# Designing a nanobody against a Brevundimonas helix-turn-helix transcriptional regulator

Target, the regulator or a domain of it: MDVSALRQELGLSLGEFAAKVGLTSRGHMSEIERGLTQPSVRVAIEIEKLSAGRLPAASLNDDVALIEKFRGLQ

Starting nanobody, numbered sequentially along the chain: QVQLVESGGGLVQAGGSLRLSCAASGSISGVKSMGWYRQAPGKQRELVAAITFSGLILYADSVKGRFTLSRDNAKNTVYLQMNSLKPEDTAVYYCNVYNDGDYWGQGTQVTVSS

A model of the two together, with the target as the first chain:
Amino acid sequence: MDVSALRQELGLSLGEFAAKVGLTSRGHMSEIERGLTQPSVRVAIEIEKLSAGRLPAASLNDDVALIEKFRGLQ
Amino acid sequence: QVQLVESGGGLVQAGGSLRLSCAASGSISGVKSMGWYRQAPGKQRELVAAITFSGLILYADSVKGRFTLSRDNAKNTVYLQMNSLKPEDTAVYYCNVYNDGDYWGQGTQVTVSS
């Protein structure tokens, strides 16, 4: 599962999805969806919540991934 | 496929210093973090220090202030400067690269004598 698949599953426009995860820019959301930039830690966590854990924040943001490995939450 | 070339390690007296290096090559365009783990006999492998692509560096509490991790992006290489070494630091040190999974170096022995 990726961010685009999640948004389509939820039936949301880019703008609607951006608002739900705490972004104001459709362009920024589009870049994240296309993998051109990583979401912030906060936004990655909101995407994970929206996916009910199917899209882990650690898969979206490298700092989250390292923190989880460091704390043994794998 | 990621290839890891480790160097450094050896025998050193307590209070001494060593520098480990690990160069990554191959399919490295998706690397999320690089760093070092260590494993002493009879213990689990533990994270020592790692750095993310964004530059976040985390250290184990037991090495903070004594070990310094640095990265040379042009060479895809990380260095672990180990100062004020203690006998408790004795372990096999493994380079780690995290991508879609963990890649490990062959390990290098660090032995700190009292």

Every structure and outcome here reflects a computed prediction of the interface, not a laboratory measurement.

## Design 1: K32L

With K32L installed in CDR1, the nanobody was predicted to be a poorer binder than the starting design, which remained the baseline. The mutation exchanged a positive charge for a hydrophobic side chain. Neither version could be placed reliably on the target, so contacts could not explain the difference.

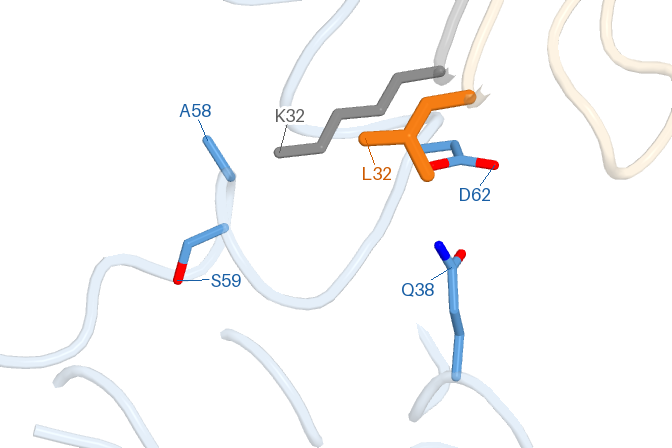
K32L near target Q38, A58, S59 and D62, with the old side chain in gray, the new one in orange and target residues in blue. Throughout, dashed lines are the polar contacts of just the one model drawn; some don't hold up in repeat predictions, and the text doesn't count them.

## Design 2: S54L/L56F

When S54L/L56F was made in CDR2, predicted binding was compromised, and the pair was dropped. Both mutations added hydrophobic bulk, but the binding pose stayed uncertain, and neither could be blamed individually.

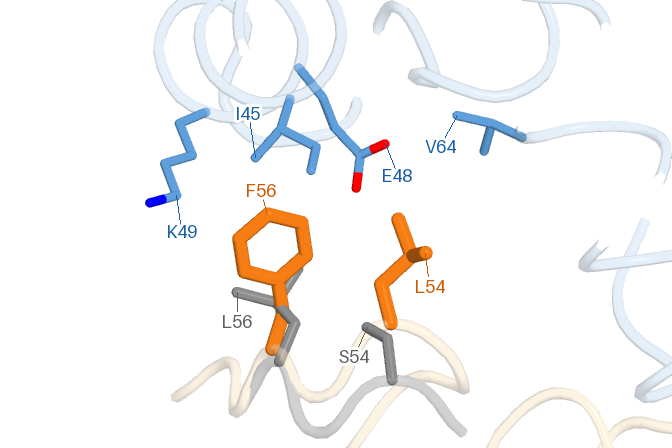
S54L/L56F near target I45, E48, K49 and V64, with the old binder laid onto the new pose.

## Design 3: K32R

Carrying K32R, the binder formed a stronger modelled interaction than the baseline and replaced it. A credible pose now emerged. Binder R32 lay against target D62, formed a salt bridge with it and hydrogen-bonded to the backbone of target A58. Arginine keeps lysine's charge but spreads several hydrogen-bond donors over a flat guanidinium group, which probably let it engage both partners at once.

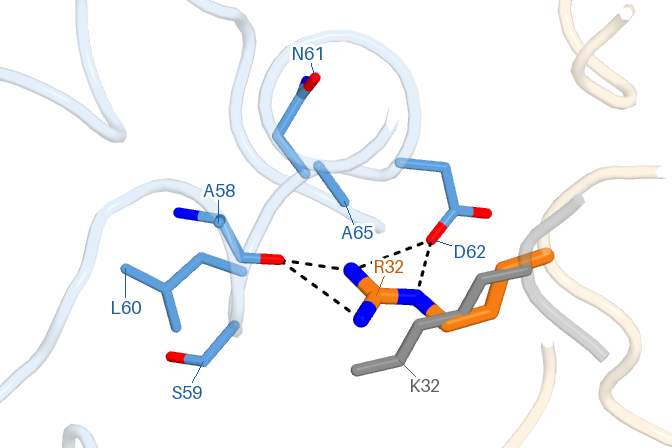
K32R beside target A58, S59, L60, N61, D62 and A65.

## Design 4: S33M

For S33M, in CDR1, the prediction was improved binding, and the mutation was kept. Serine had only grazed target L66, whereas methionine rested against D62, A65 and L66. Binder L47 also gained contact with target K69, and binder L56 with target L66.

There were costs: binder R32 lost its backbone hydrogen bond, and binder N96 and D102 lost their hydrogen bond and salt bridge, respectively, to target K69. Covering more of the target helix with a flexible, nonpolar side chain apparently outweighed them.

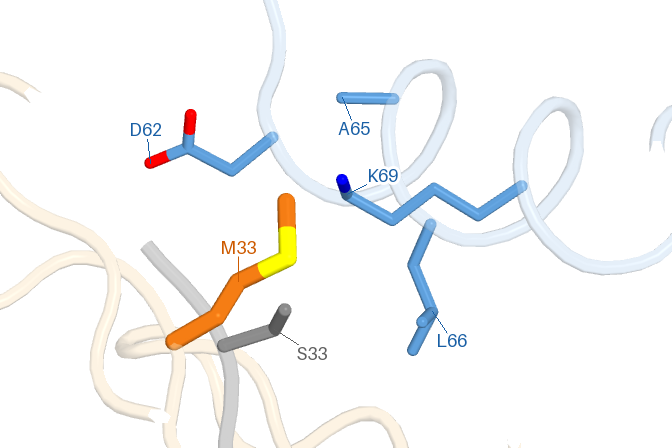
S33M beside target D62, A65, L66 and K69.

## Design 5: L56H

When the binder carried L56H in CDR2, its predicted affinity fell, so leucine stayed. Leucine had touched target D63, L66 and I67. Histidine kept contact only with D63, adding a hydrogen bond to it.

Elsewhere, binder R32 regained its backbone bond, and binder Y98 and D102 engaged target K69. However, the binder lost contacts from M33 to target D62 and from A50 to target L66, along with the hydrogen bond from T52 to target D63. The gains seemingly did not repay these losses.

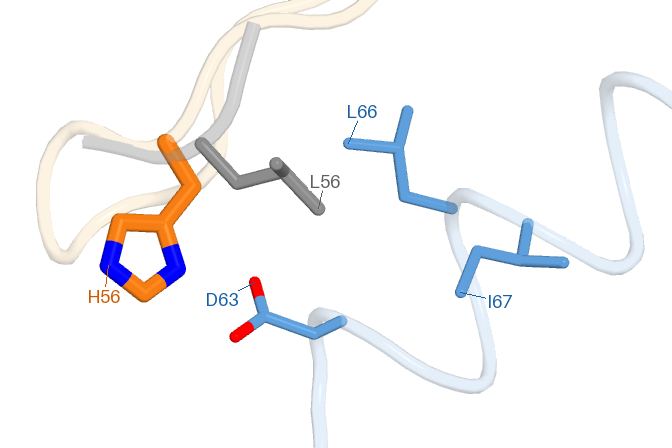
L56H beside target D63, L66 and I67.

## Design 6: S54T

Upon S54T in CDR2, the complex was predicted to form less readily, and the baseline stood. Threonine preserved serine's hydrogen bond to target D63, but binder L56 lost contact with target L66. The extra methyl group may have nudged the loop out of its preferred position.

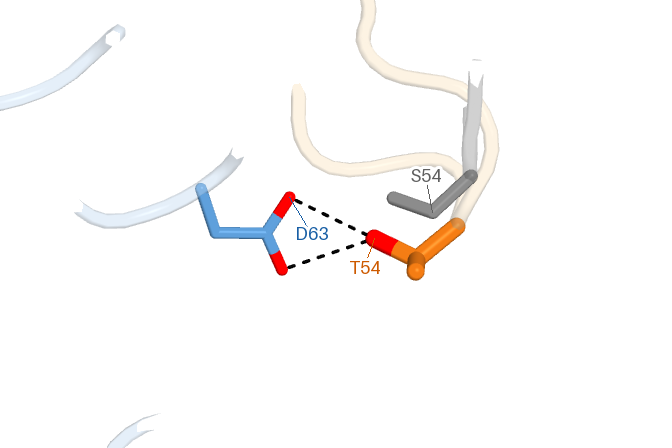
S54T beside target D63.

## Design 7: F53S

With F53S installed in CDR2, the nanobody was predicted to be a superior binder and became the baseline. Phenylalanine had made no persistent target contact, while serine hydrogen-bonded to target D62. Binder R32 also recovered its bond to the target A58 backbone, although binder M33 drew away from target D62 and binder L56 from target L66. A small hydroxyl probably suited this acidic spot better than an unengaged aromatic ring.

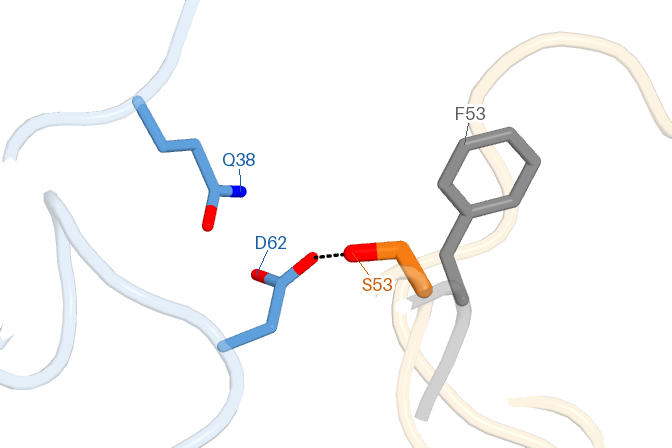
F53S near target Q38 and D62.

## Design 8: R32K

Making the reversion R32K compromised predicted binding, so arginine was retained. Lysine still lay against target D62 but made neither the salt bridge nor the bond to the target A58 backbone. Positive charge alone was apparently insufficient without suitable reach and geometry.

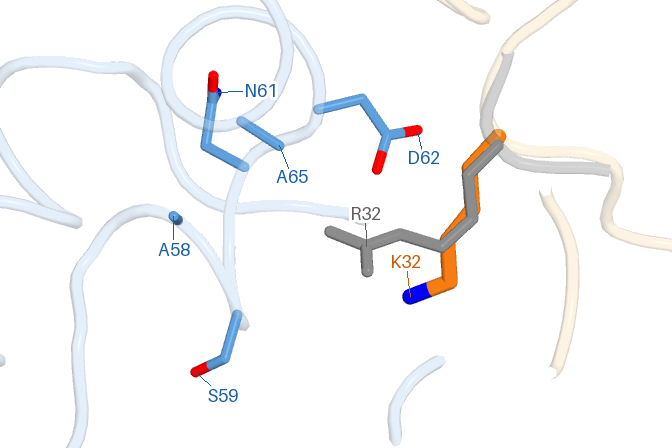
R32K beside target A58, S59, N61, D62 and A65.

## Design 9: R32H

Carrying R32H, the binder formed a modelled interaction that roughly matched the baseline's, and the baseline was left unchanged. Histidine lost the salt bridge and the backbone bond, but it touched target D62 and hydrogen-bonded to it. Together with the lysine result, this suggested that a well-placed polar bond to D62 mattered more than formal charge.

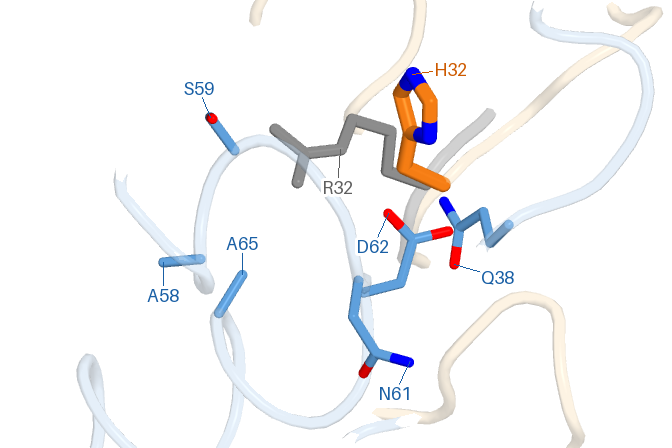
R32H beside target Q38, A58, S59, N61, D62 and A65.

## Design 10: R32Y

For R32Y, the prediction was greatly weakened binding, and the mutation was discarded. Arginine's links to target A58 and D62 gave way to a complex with no dependable pose. Tyrosine can donate a hydrogen bond, but its long, rigid side chain may have been unable to deliver one here.

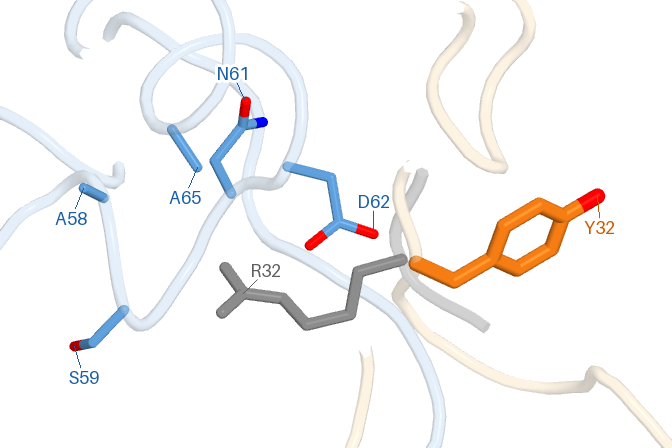
R32Y laid onto the earlier design's pose, near target A58, S59, N61, D62 and A65.

## Design 11: L56I

When the binder carried L56I, its expected affinity dropped, and leucine again stayed. Both isomers touched target D63, so the contacts did not explain the decline. Isoleucine branches closer to the backbone, which may have suited the loop less well.

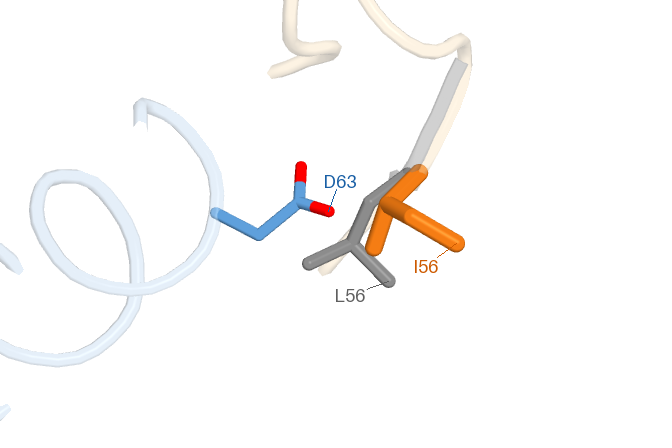
L56I beside target D63.

## Design 12: Y98Q

Upon Y98Q in CDR3, the complex was predicted to form about as readily as before, and the mutation was not adopted. Tyrosine had rested against target K69, whereas glutamine merely brushed it. The aromatic contact therefore seemed to contribute little.

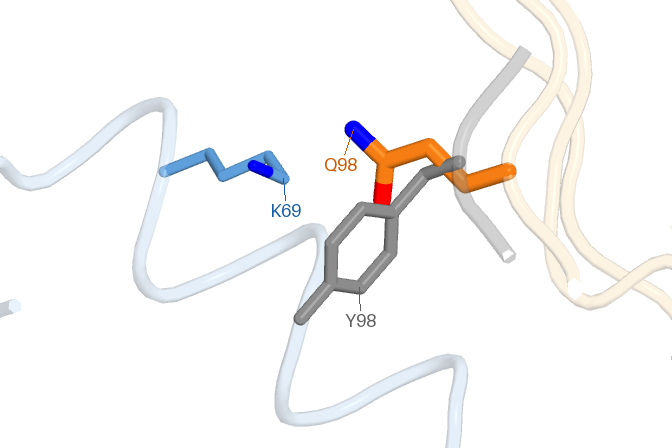
Y98Q beside target K69.

## Design 13: L58F

With L58F installed in CDR2, the nanobody was predicted to be a far inferior binder, so the baseline held. Leucine and phenylalanine both contacted the hydrophobic patch of target L66, I67 and F70. The unchanged partners could not account for so large a drop, though a bigger, flatter side chain may have fitted the patch poorly.

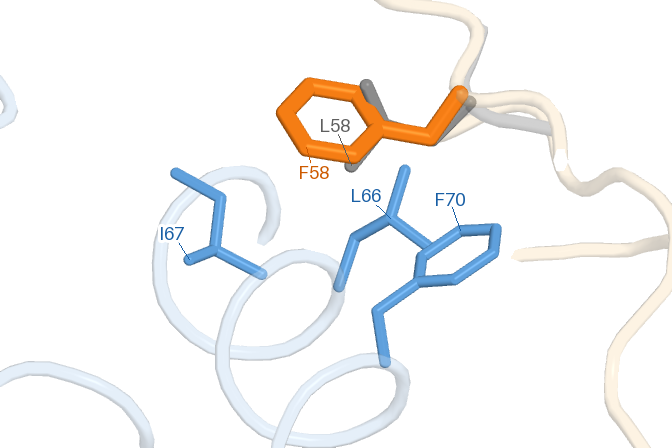
L58F beside target L66, I67 and F70.

## Design 14: R32I

Making R32I severely compromised predicted binding, and arginine remained. Isoleucine touched target D62 but could form neither the salt bridge nor the hydrogen bond to the target A58 backbone. Binder L56 regained contact with target L66, evidently too little compensation. Placing a nonpolar group against a carboxylate probably left that charge poorly satisfied.

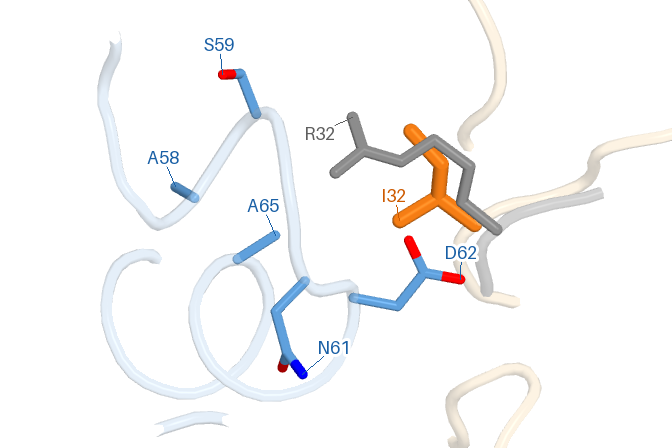
R32I beside target A58, S59, N61, D62 and A65.

## Design 15: Y59F

Carrying Y59F at the end of CDR2, the binder formed a modelled interaction comparable to the baseline's, and tyrosine was kept. Either ring only skimmed target F70, so the hydroxyl appeared dispensable at this peripheral position.

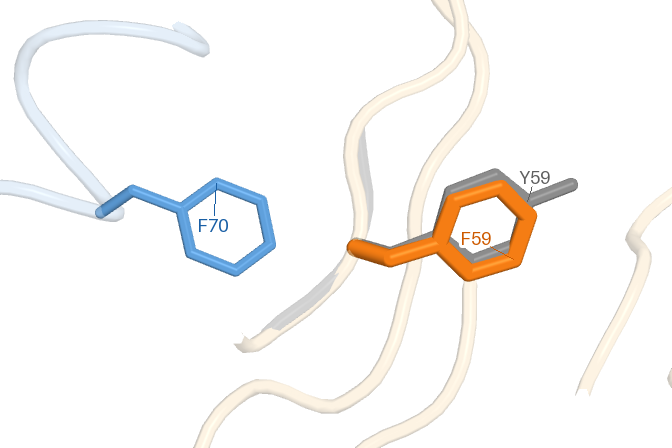
Y59F near target F70.

## Design 16: A50V

For A50V, in CDR2, the prediction was weaker binding, and alanine stayed. Both residues contacted target L66. With valine, binder Y37 reached target L73, but binder L47 lost target F70 and binder L58 lost target I67. The added bulk plausibly shifted the target helix away from these neighbouring leucines.

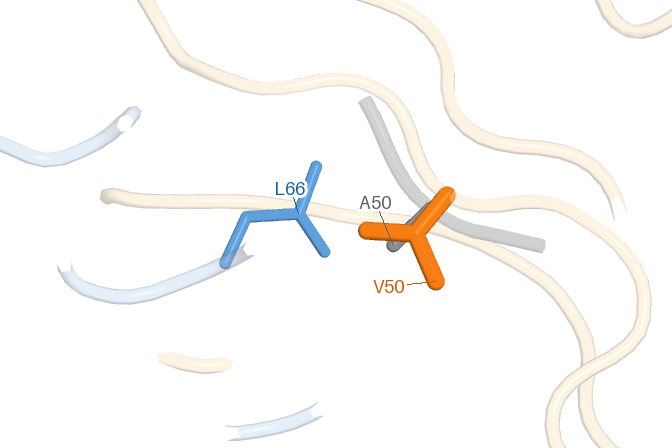
A50V beside target L66.

## Design 17: Y98D/N99K

When the binder carried Y98D/N99K in CDR3, its predicted affinity rose, and both mutations were kept. Binder D98 replaced tyrosine's contact against target K69 with a salt bridge, while position 99 made no lasting target contact as either asparagine or lysine. Charge pairing was a plausible explanation, but neither mutation was tried alone, so the gain belonged to the pair.

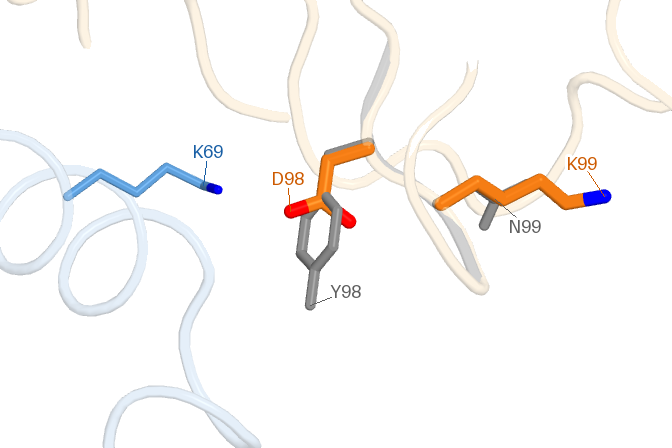
Y98D/N99K near target K69.

## The resulting nanobody

Design 17 was the best overall, combining K32R/S33M/F53S/Y98D/N99K. It was predicted to bind far better than the starting nanobody, although confidence in its interface was only moderate.

Final sequence: QVQLVESGGGLVQAGGSLRLSCAASGSISGVRMMGWYRQAPGKQRELVAAITSSGLILYADSVKGRFTLSRDNAKNTVYLQMNSLKPEDTAVYYCNVDKDGDYWGQGTQVTVSS

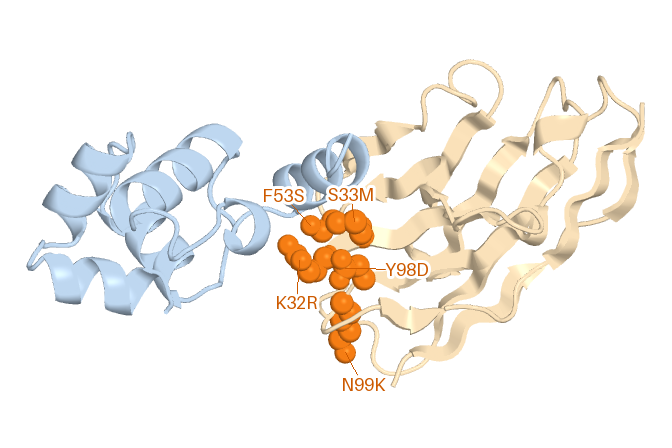
The whole final complex, with the target in pale blue, the binder in pale orange and side chains that differ from the start as orange spheres.

## What this target wants from a binder

The predictions favored well-placed hydrogen-bond donors around target D62 and D63. Binder R32 paired with D62 and reached the target A58 backbone. Histidine served about as well there, while lysine, leucine and especially isoleucine and tyrosine fared worse. Small hydroxyl side chains completed the network, with binder S53 bonding to target D62, and binder T52 and S54 to target D63.

Along the same helix, the predictions favored closely fitting aliphatic side chains. Binder M33 covered target A65, L66 and K69, while framework L47 met target K69 and F70. Binder A50 sat against target L66, and binder L58 spanned target L66, I67 and F70. Binder L56, beside target D63, outperformed both histidine and isoleucine. An acidic residue at binder position 98 complemented target K69, though it was tested only alongside K99.

The main changes to avoid, by these predictions, were losing the polar bond from binder position 32 to target D62 and adding bulk at binder positions 50, 54 or 58, even when the larger residue kept the same target partners.